The binder covers a patch of an Asp/Glu racemase from Alphaproteobacteria where a strand and its flanking loops lie beside a helix. All structures and outcomes here are computed predictions, and real binding may differ.

Target sequence: MRRFGLLIPSSNVVLEPLIKQAWVGSTIHVSRLGVLDVKLNAASRAQFEQETQLTAAKLLCDAKVEAVVWGGTSASWLGLDHDIHFVDLMQQKTGVPTGSCVLEINRQLRALGAKRLGIVTPYTLDVAAQINRNYEAMGFQIATSVNDGGDLSNDFAGIPQDTIARMIRTAAAAGPDAIIIMCTNVAGAALAQSMSNEVGCPIIDSAAATLAAFEQFLSR

Starting minibinder, 63 residues: SSIPRKLSREEVLRNPWLKIIADEFDAIFALQKRDNGSYIVHVTIRGDKGKVFYAYIFFPTFN

Modelled complex:
């Protein structure tokens, strides 16, 4: 049985059930990074310090996993280079191939040829604005940004399916090329699958993209 | 950038993207000009049972 490692925010309750429902053929072992809130201040950003991220990921290396994926969307507001640095740090310190949710989302956007994005988040408007600026800096246009306005990560999994569906429809109103549900602790995977025809574009759910990030390692 | 200005119903209905939202949701719209000359429309949407969520809609130009 092949073994893979997934690092997740400690407050995440969406990824593990999704693995059980949708993942076959190998085992995904989980380690957790202490994350309780999402804000732009220094204390909140310190939750994602890369030495702490590395320490949590090294626990997965004890199980001799073939690859590790970071199952958080933090690079979207911290900057894409944050996940690139984590991948490089893991290679340097452990030699274990590493990916991330955000790197996989971005790979999927490029594969689709998407230019105009709708972004759905559970976050406050200042965090969402930073995400929008980071994606604009990458060359995308942000058509819509739709946000629930929370900052406690535990609350994100509790956003009702009806609310997520309305946020998706709102994001679709400006005719984006793709819609991203930009949080792995939002239960959006089933809606992303079922609503894409209705809204007329692909919907990339972050939790589903996190599982898809392992596919690059399966061919080894 | 400017202070957001509430859009009138006529301004909302002239814009095909805002009209889609206004036809489906109970929403308030406010226009802000960005420093780069583009525009953000701030949307506050009331959902069922008093739930509120927030959107930005971005326009290179706005009429």
């Amino acid at each position: 049985m092949r073994r893979f490692g997934l690092l997740i925010p400690s407050s995440n309750v969406v990824l593990e059930p999704l693995i059980k429902q949708a993942w076959v053929g190998s085992t995904i072992h989980v380690s957790r990074l202490g994350v309780l809130d999402v804000k732009l201040n220094a204390a909140s950003r310190a939750q994602f310090e890369q030495e702490t991220q590395l320490t949590a990921a090294k626990l997965l290396c004890d199980a001799k996993v073939e690859a590790v994926v970071w199952g958080g969307t933090s690079a979207s507001w911290l900057g894409l280079d944050h996940d690139i640095h984590f991948v490089d740090l893991m290679q340097q310190k452990t030699g274990v191939p590493t990916g991330s949710c955000v790197l996989e989302i971005n790979r999927q956007l490029r594969a689709l040829g998407a230019k105009r994005l709708g972004i759905v988040t559970p976050y406050t408007l200042d965090v969402a604005a930073q995400i929008n600026r980071n994606y604009e800096a990458m060359g995308f246009q942000i058509a819509t940004s739709v946000n629930d306005g929370g900052d406690l990560s535990n609350d994100f999994a509790g956003i009702p399916q009806d609310t997520i569906a309305r946020m998706i429809r709102t994001a679709a109103a400006a005719g984006p090329d793709a819609i991203i549900i930009m949080c792995t602790n939002v239960a959006g995977a089933a809606l992303a699958q079922s609503m894409s025809n209705e809204v007329g574009c692909p919907i990339i759910d972050s939790a589903a993209a996190t599982l898809a990030a392992f596919e690059q390692f399966l061919s080894r | 950038s400017s202070i957001p200005r509430k859009l009138s119903r006529e301004e909302v209905l002239r814009n095909p993207w805002l009209k889609i939202i206004a036809d489906e949701f109970d929403a308030i719209f406010a226009l802000q000009k960005r420093d780069n000359g583009s525009y953000i429309v701030h949307v506050t949407i009331r959902g069922d049972k008093g739930k509120v969520f927030y959107a930005y809609i971005f326009f290179p130009t706005f009429n």

Each variant is made from the running best and compared with it. Edits always name binder residues.

## Variant 1: I57F

Problem: What does I57F do in the binder's third strand?

Solution: It outperforms the start in silico and becomes the running best. The start has no reliable placement, whereas F57 rests against target T144, T170, A173 and A174. Its ring plausibly spans the space between the target's strand and helix.

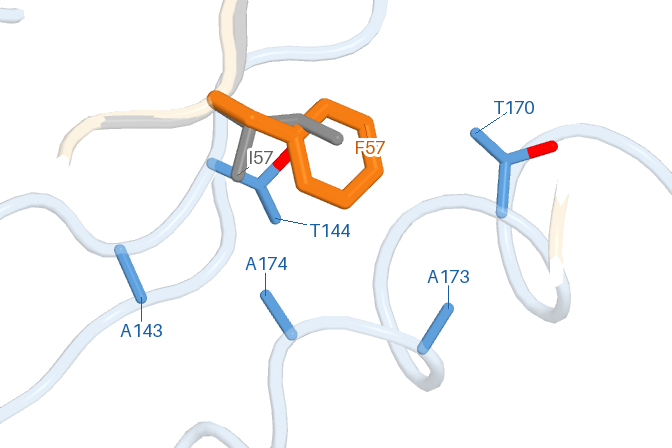
I57F is shown near target T144, T170 and A174, with the old side chain gray, the new one orange and target residues blue. Each close-up shows one of several predicted models, with close polar atoms joined by dashes; the discussion ignores those that don't recur across predictions.

## Variant 2: F57L

Problem: How does F57L compare at the same site?

Solution: The variant is expected to be a weaker binder, so F57 stays. Without the ring against target T144 and T170, the binder's placement becomes uncertain. Hydrophobicity alone seems insufficient here.

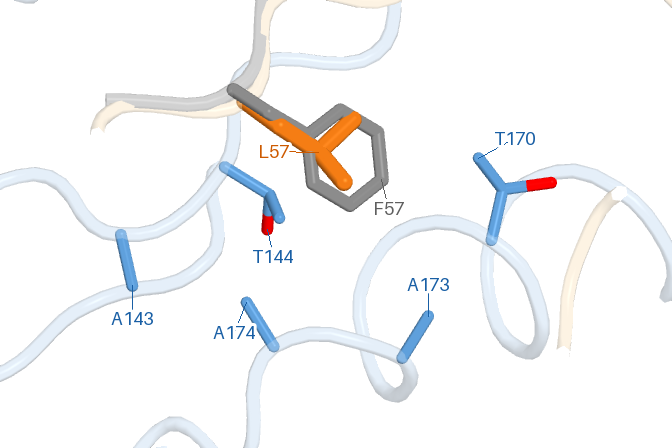
F57L is shown with target T144, T170 and A174.

## Variant 3: R34K

Problem: What follows from R34K in the first strand?

Solution: The modelled interface holds about level, and R34 is retained. Arginine forms a salt bridge with target E136, while lysine finds no lasting partner, suggesting that the bridge is dispensable.

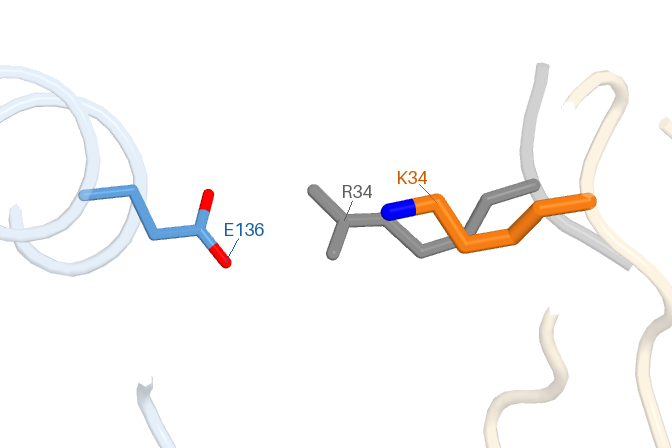
R34K appears with target E136.

## Variant 4: R46K and A55G

Problem: How do R46K in the second strand and A55G in the third fare together?

Solution: The modelled interface deteriorates sharply, and neither is kept. Binder R46 only grazes target R166, and binder A55 sits against target V146. After the edits, no dependable pose remains. Glycine may loosen the strand, but the two effects cannot be separated.

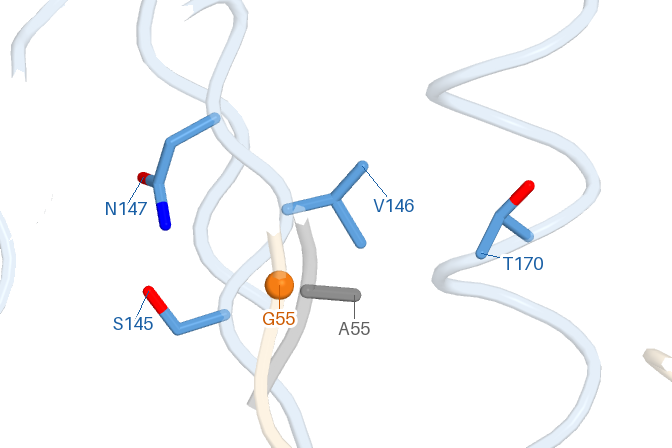
A55G is shown with target V146 and T170.

## Variant 5: F58H

Problem: What happens with F58H in the third strand?

Solution: It underperforms badly in silico and is dropped. F58 lies against target I142 and T144 and shares a backbone hydrogen bond with A143. With histidine the binder cannot be placed reliably, perhaps because the smaller, polar ring covers this patch poorly.

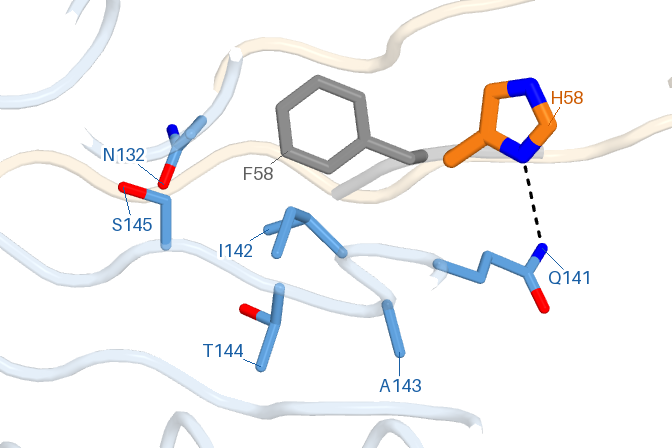
F58H appears beside target I142, A143 and T144.

## Variant 6: F53Q

Problem: What does F53Q change earlier in that strand?

Solution: Weaker binding is predicted, so F53 stays. Its ring nestles among target V146, R166, M167 and T170. Glutamine keeps M167 and hydrogen-bonds to target D148, which apparently does not repay the lost nonpolar packing.

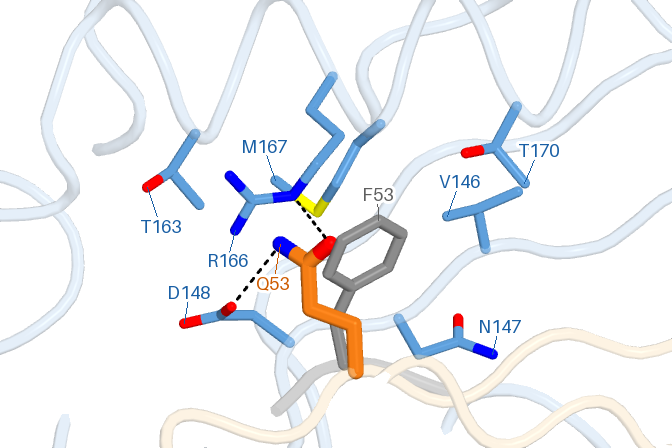
F53Q is shown with target V146, D148 and M167.

## Variant 7: F57Y

Problem: How does adding a hydroxyl through F57Y affect the design?

Solution: The variant is expected to be a far weaker binder and is set aside. The fit of F57 between target T144 and the helix gives way to an uncertain pose. The hydroxyl may be awkward to bury there.

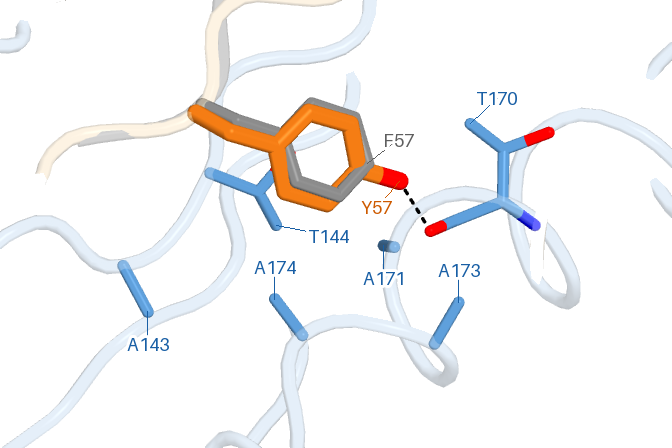
F57Y appears with target T144, T170 and A174.

## Variant 8: R34H

Problem: What is the effect of R34H in the first strand?

Solution: It underperforms in silico and is not kept. The salt bridge to target E136 disappears, but lysine loses it too without penalty, so the contacts do not explain the difference.

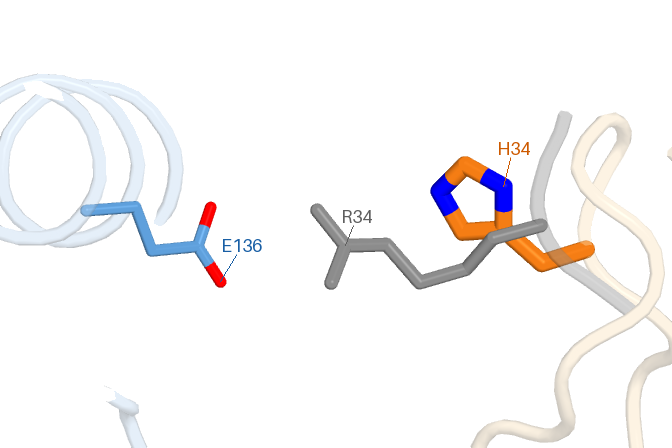
R34H is shown with target E136.

## Variant 9: F57V

Problem: How does the smaller side chain of F57V fare?

Solution: The modelled interface deteriorates, and F57 remains. Valine touches target T144 but falls short of the helix. Binder I21 and F53 also lose target T170 while binder F25 gains it, suggesting a shifted fit.

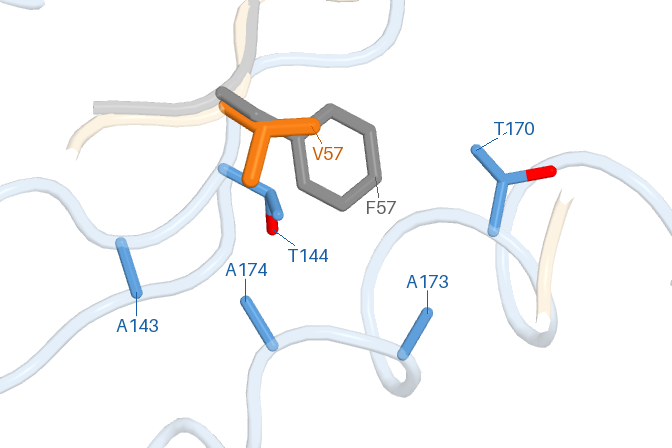
F57V appears with target T144, T170 and A173.

## Variant 10: Y56D

Problem: What does Y56D do in the third strand?

Solution: It outperforms the running best by a wide margin in silico and replaces it. Tyrosine leans on target L125 and S145, whereas aspartate keeps only the backbone hydrogen bond with S145. Binder R34 also loses its salt bridge. These losses do not explain the gain, though a small polar residue may suit the site better.

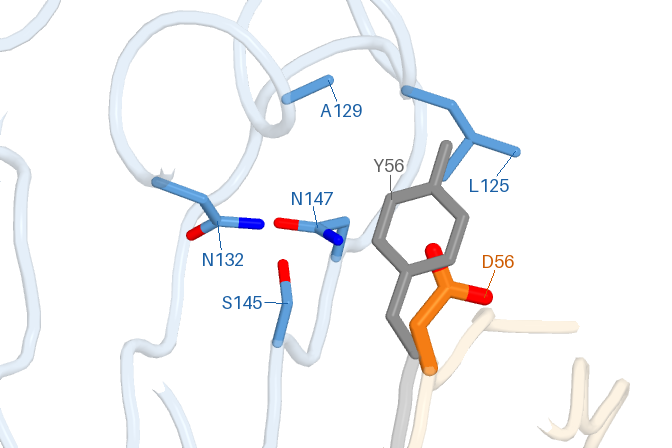
Y56D is shown with target L125, N132 and S145.

## Variant 11: F58Y

Problem: What comes of F58Y, further along the strand?

Solution: The variant is expected to be a weaker binder, so F58 stays. Tyrosine keeps target I142 and the backbone bond to A143, but trades packing against T144 for a hydrogen bond to N132. As with histidine, a more polar ring seems less suitable.

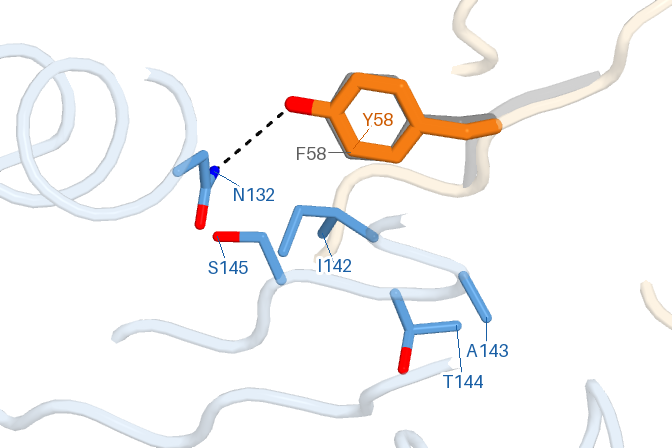
F58Y appears with target N132, I142 and T144.

## Variant 12: W17I and F25E

Problem: What do W17I in the second helix and F25E in a loop do together?

Solution: The modelled interface improves, and both are carried forward. Isoleucine covers target A173 and A174, as tryptophan does. Glutamate replaces ring packing against target R166 with a salt bridge, and binder R46 and D56 gain backbone hydrogen bonds to the target. Charge pairing may help, but neither edit is tested alone.

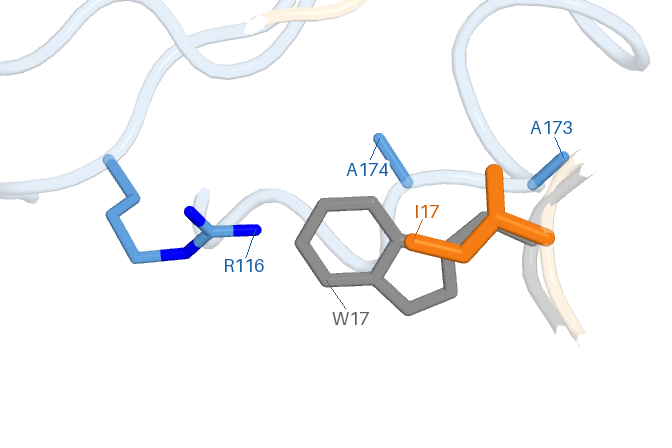
W17I is shown with target R116, A173 and A174.

## Variant 13: K51H

Problem: How does K51H in the third strand compare?

Solution: Predicted binding is about the same, and K51 stays. Lysine has no persistent partner, while histidine hydrogen-bonds to target D148 and touches T163. Added contacts need not make a better design.

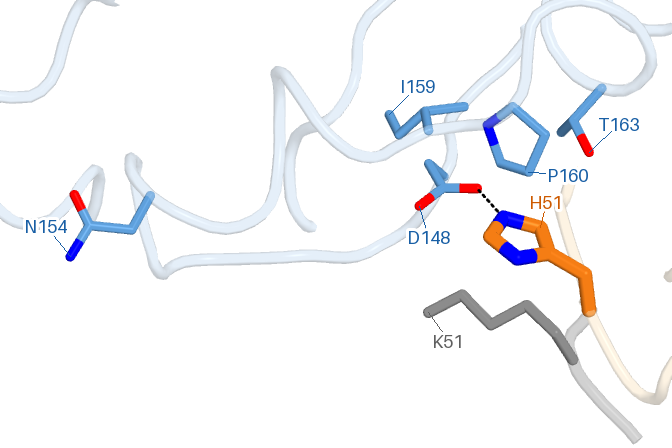
K51H appears with target D148 and T163.

## Variant 14: I17R

Problem: What happens when I17R puts a charge on the second helix?

Solution: It performs comparably in silico and is not adopted. Arginine still touches target A174 and swaps packing against A173 for a hydrogen bond to its backbone. Repulsion from nearby target R116 may offset any benefit.

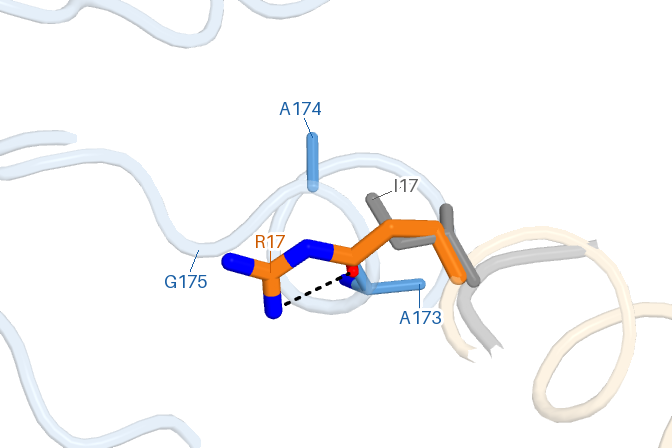
I17R is shown with target A173 and A174.

## Variant 15: I45R

Problem: What does I45R do in the second strand?

Solution: The modelled interface deteriorates, so I45 stays. Isoleucine rests on target T170, whereas arginine lies against the like-charged target R166. That residue loses its contacts with binder E25, R46 and F53, which points to repulsion disturbing the area.

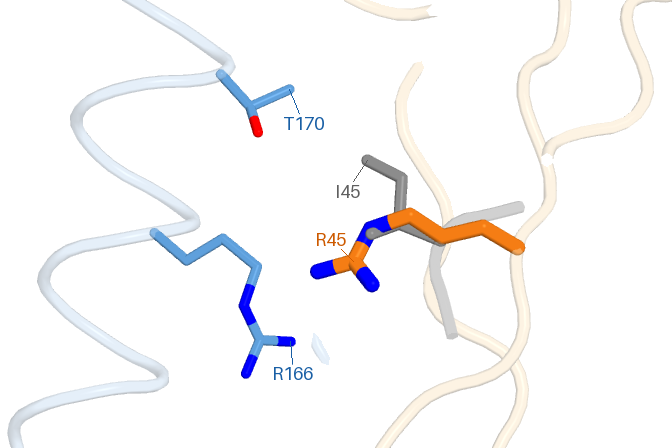
I45R appears with target R166 and T170.

## Variant 16: F57V

Problem: How does F57V fare now that the binder carries I17, E25 and D56?

Solution: It roughly matches the running best in silico, and F57 is retained. Valine again reaches only target T144, giving up T170 and A174. The intervening edits may make the interface less dependent on the ring.

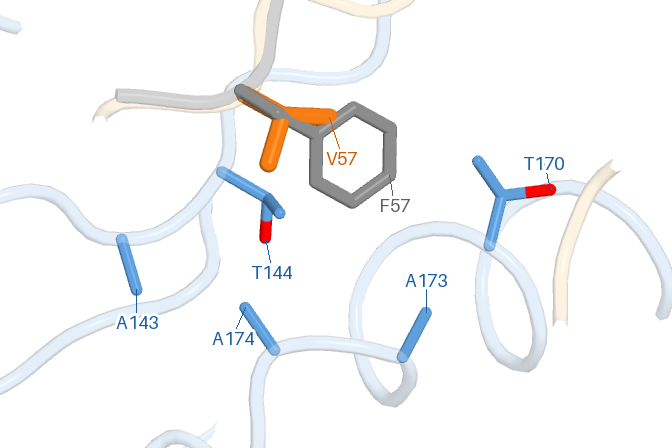
F57V is shown with target T144, T170 and A174.

## Variant 17: A55L

Problem: What follows from A55L in the third strand?

Solution: Far weaker binding is expected, and A55 stays. Leucine keeps target V146 and reaches T170, but binder I17 and I21 lose target A173, and I21 also loses T170. The extra bulk may wedge the binder's helix away.

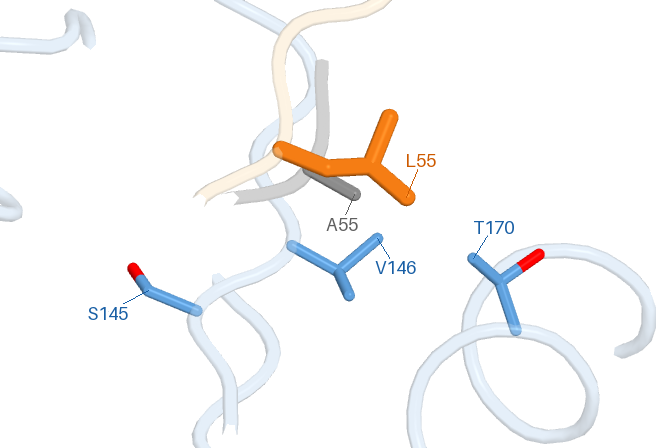
A55L appears with target V146 and T170.

## Variant 18: I20L and F57Y

Problem: How does I20L in the second helix combine with F57Y?

Solution: The pair underperforms in silico and is dropped. Leucine preserves contact with target A173, while tyrosine hydrogen-bonds to the backbone of target T170 instead of packing against it. Binder I17 and I21 lose contacts with the target helix. Tyrosine's earlier result makes it a suspect, but this variant does not isolate it.

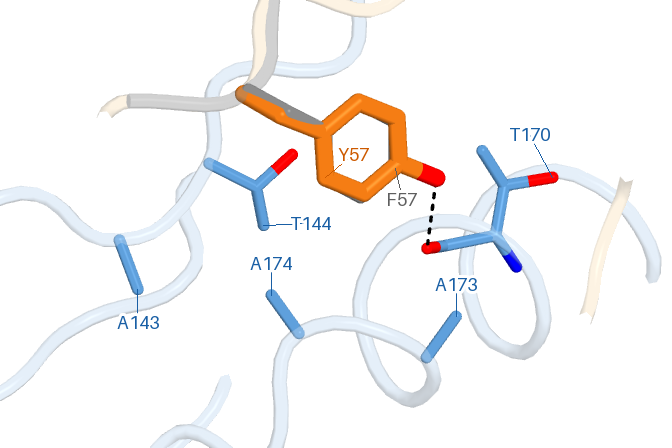
F57Y is shown with target T144, T170 and A174.

## The overall best

The best design carries W17I, F25E, Y56D and I57F. It far outperforms the start in silico, and its interface is predicted with confidence.

Final sequence: SSIPRKLSREEVLRNPILKIIADEEDAIFALQKRDNGSYIVHVTIRGDKGKVFYADFFFPTFN

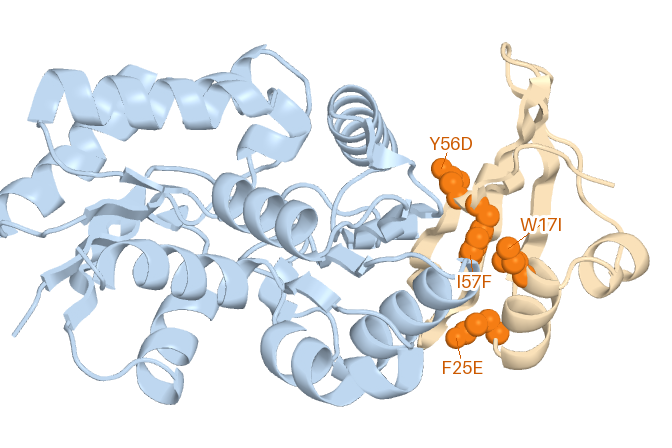
The whole complex shows the target in pale blue and the binder in pale orange, with side chains that differ from the start as orange spheres.

## What this target wants

The predictions favor a binder strand whose positions 54, 56 and 58 pair with the backbone of target N147, S145 and A143. Along it, they prefer phenylalanine at 53, 57 and 58, although valine serves at 57 in the later background. Position 55 suits a small alanine against target V146, and 56 does much better with aspartate than tyrosine.

Beside the strand, binder isoleucines 17, 20, 21 and 45 cover target T170, A173 and A174, with arginine also tolerated at 17. Binder E25 pairs with target R166, though its benefit is seen only together with W17I.

The predictions disfavor polar replacements for the three phenylalanines, extra bulk at binder position 55, histidine at 34, the combination of R46K and A55G, and a positive charge at 45 next to target R166.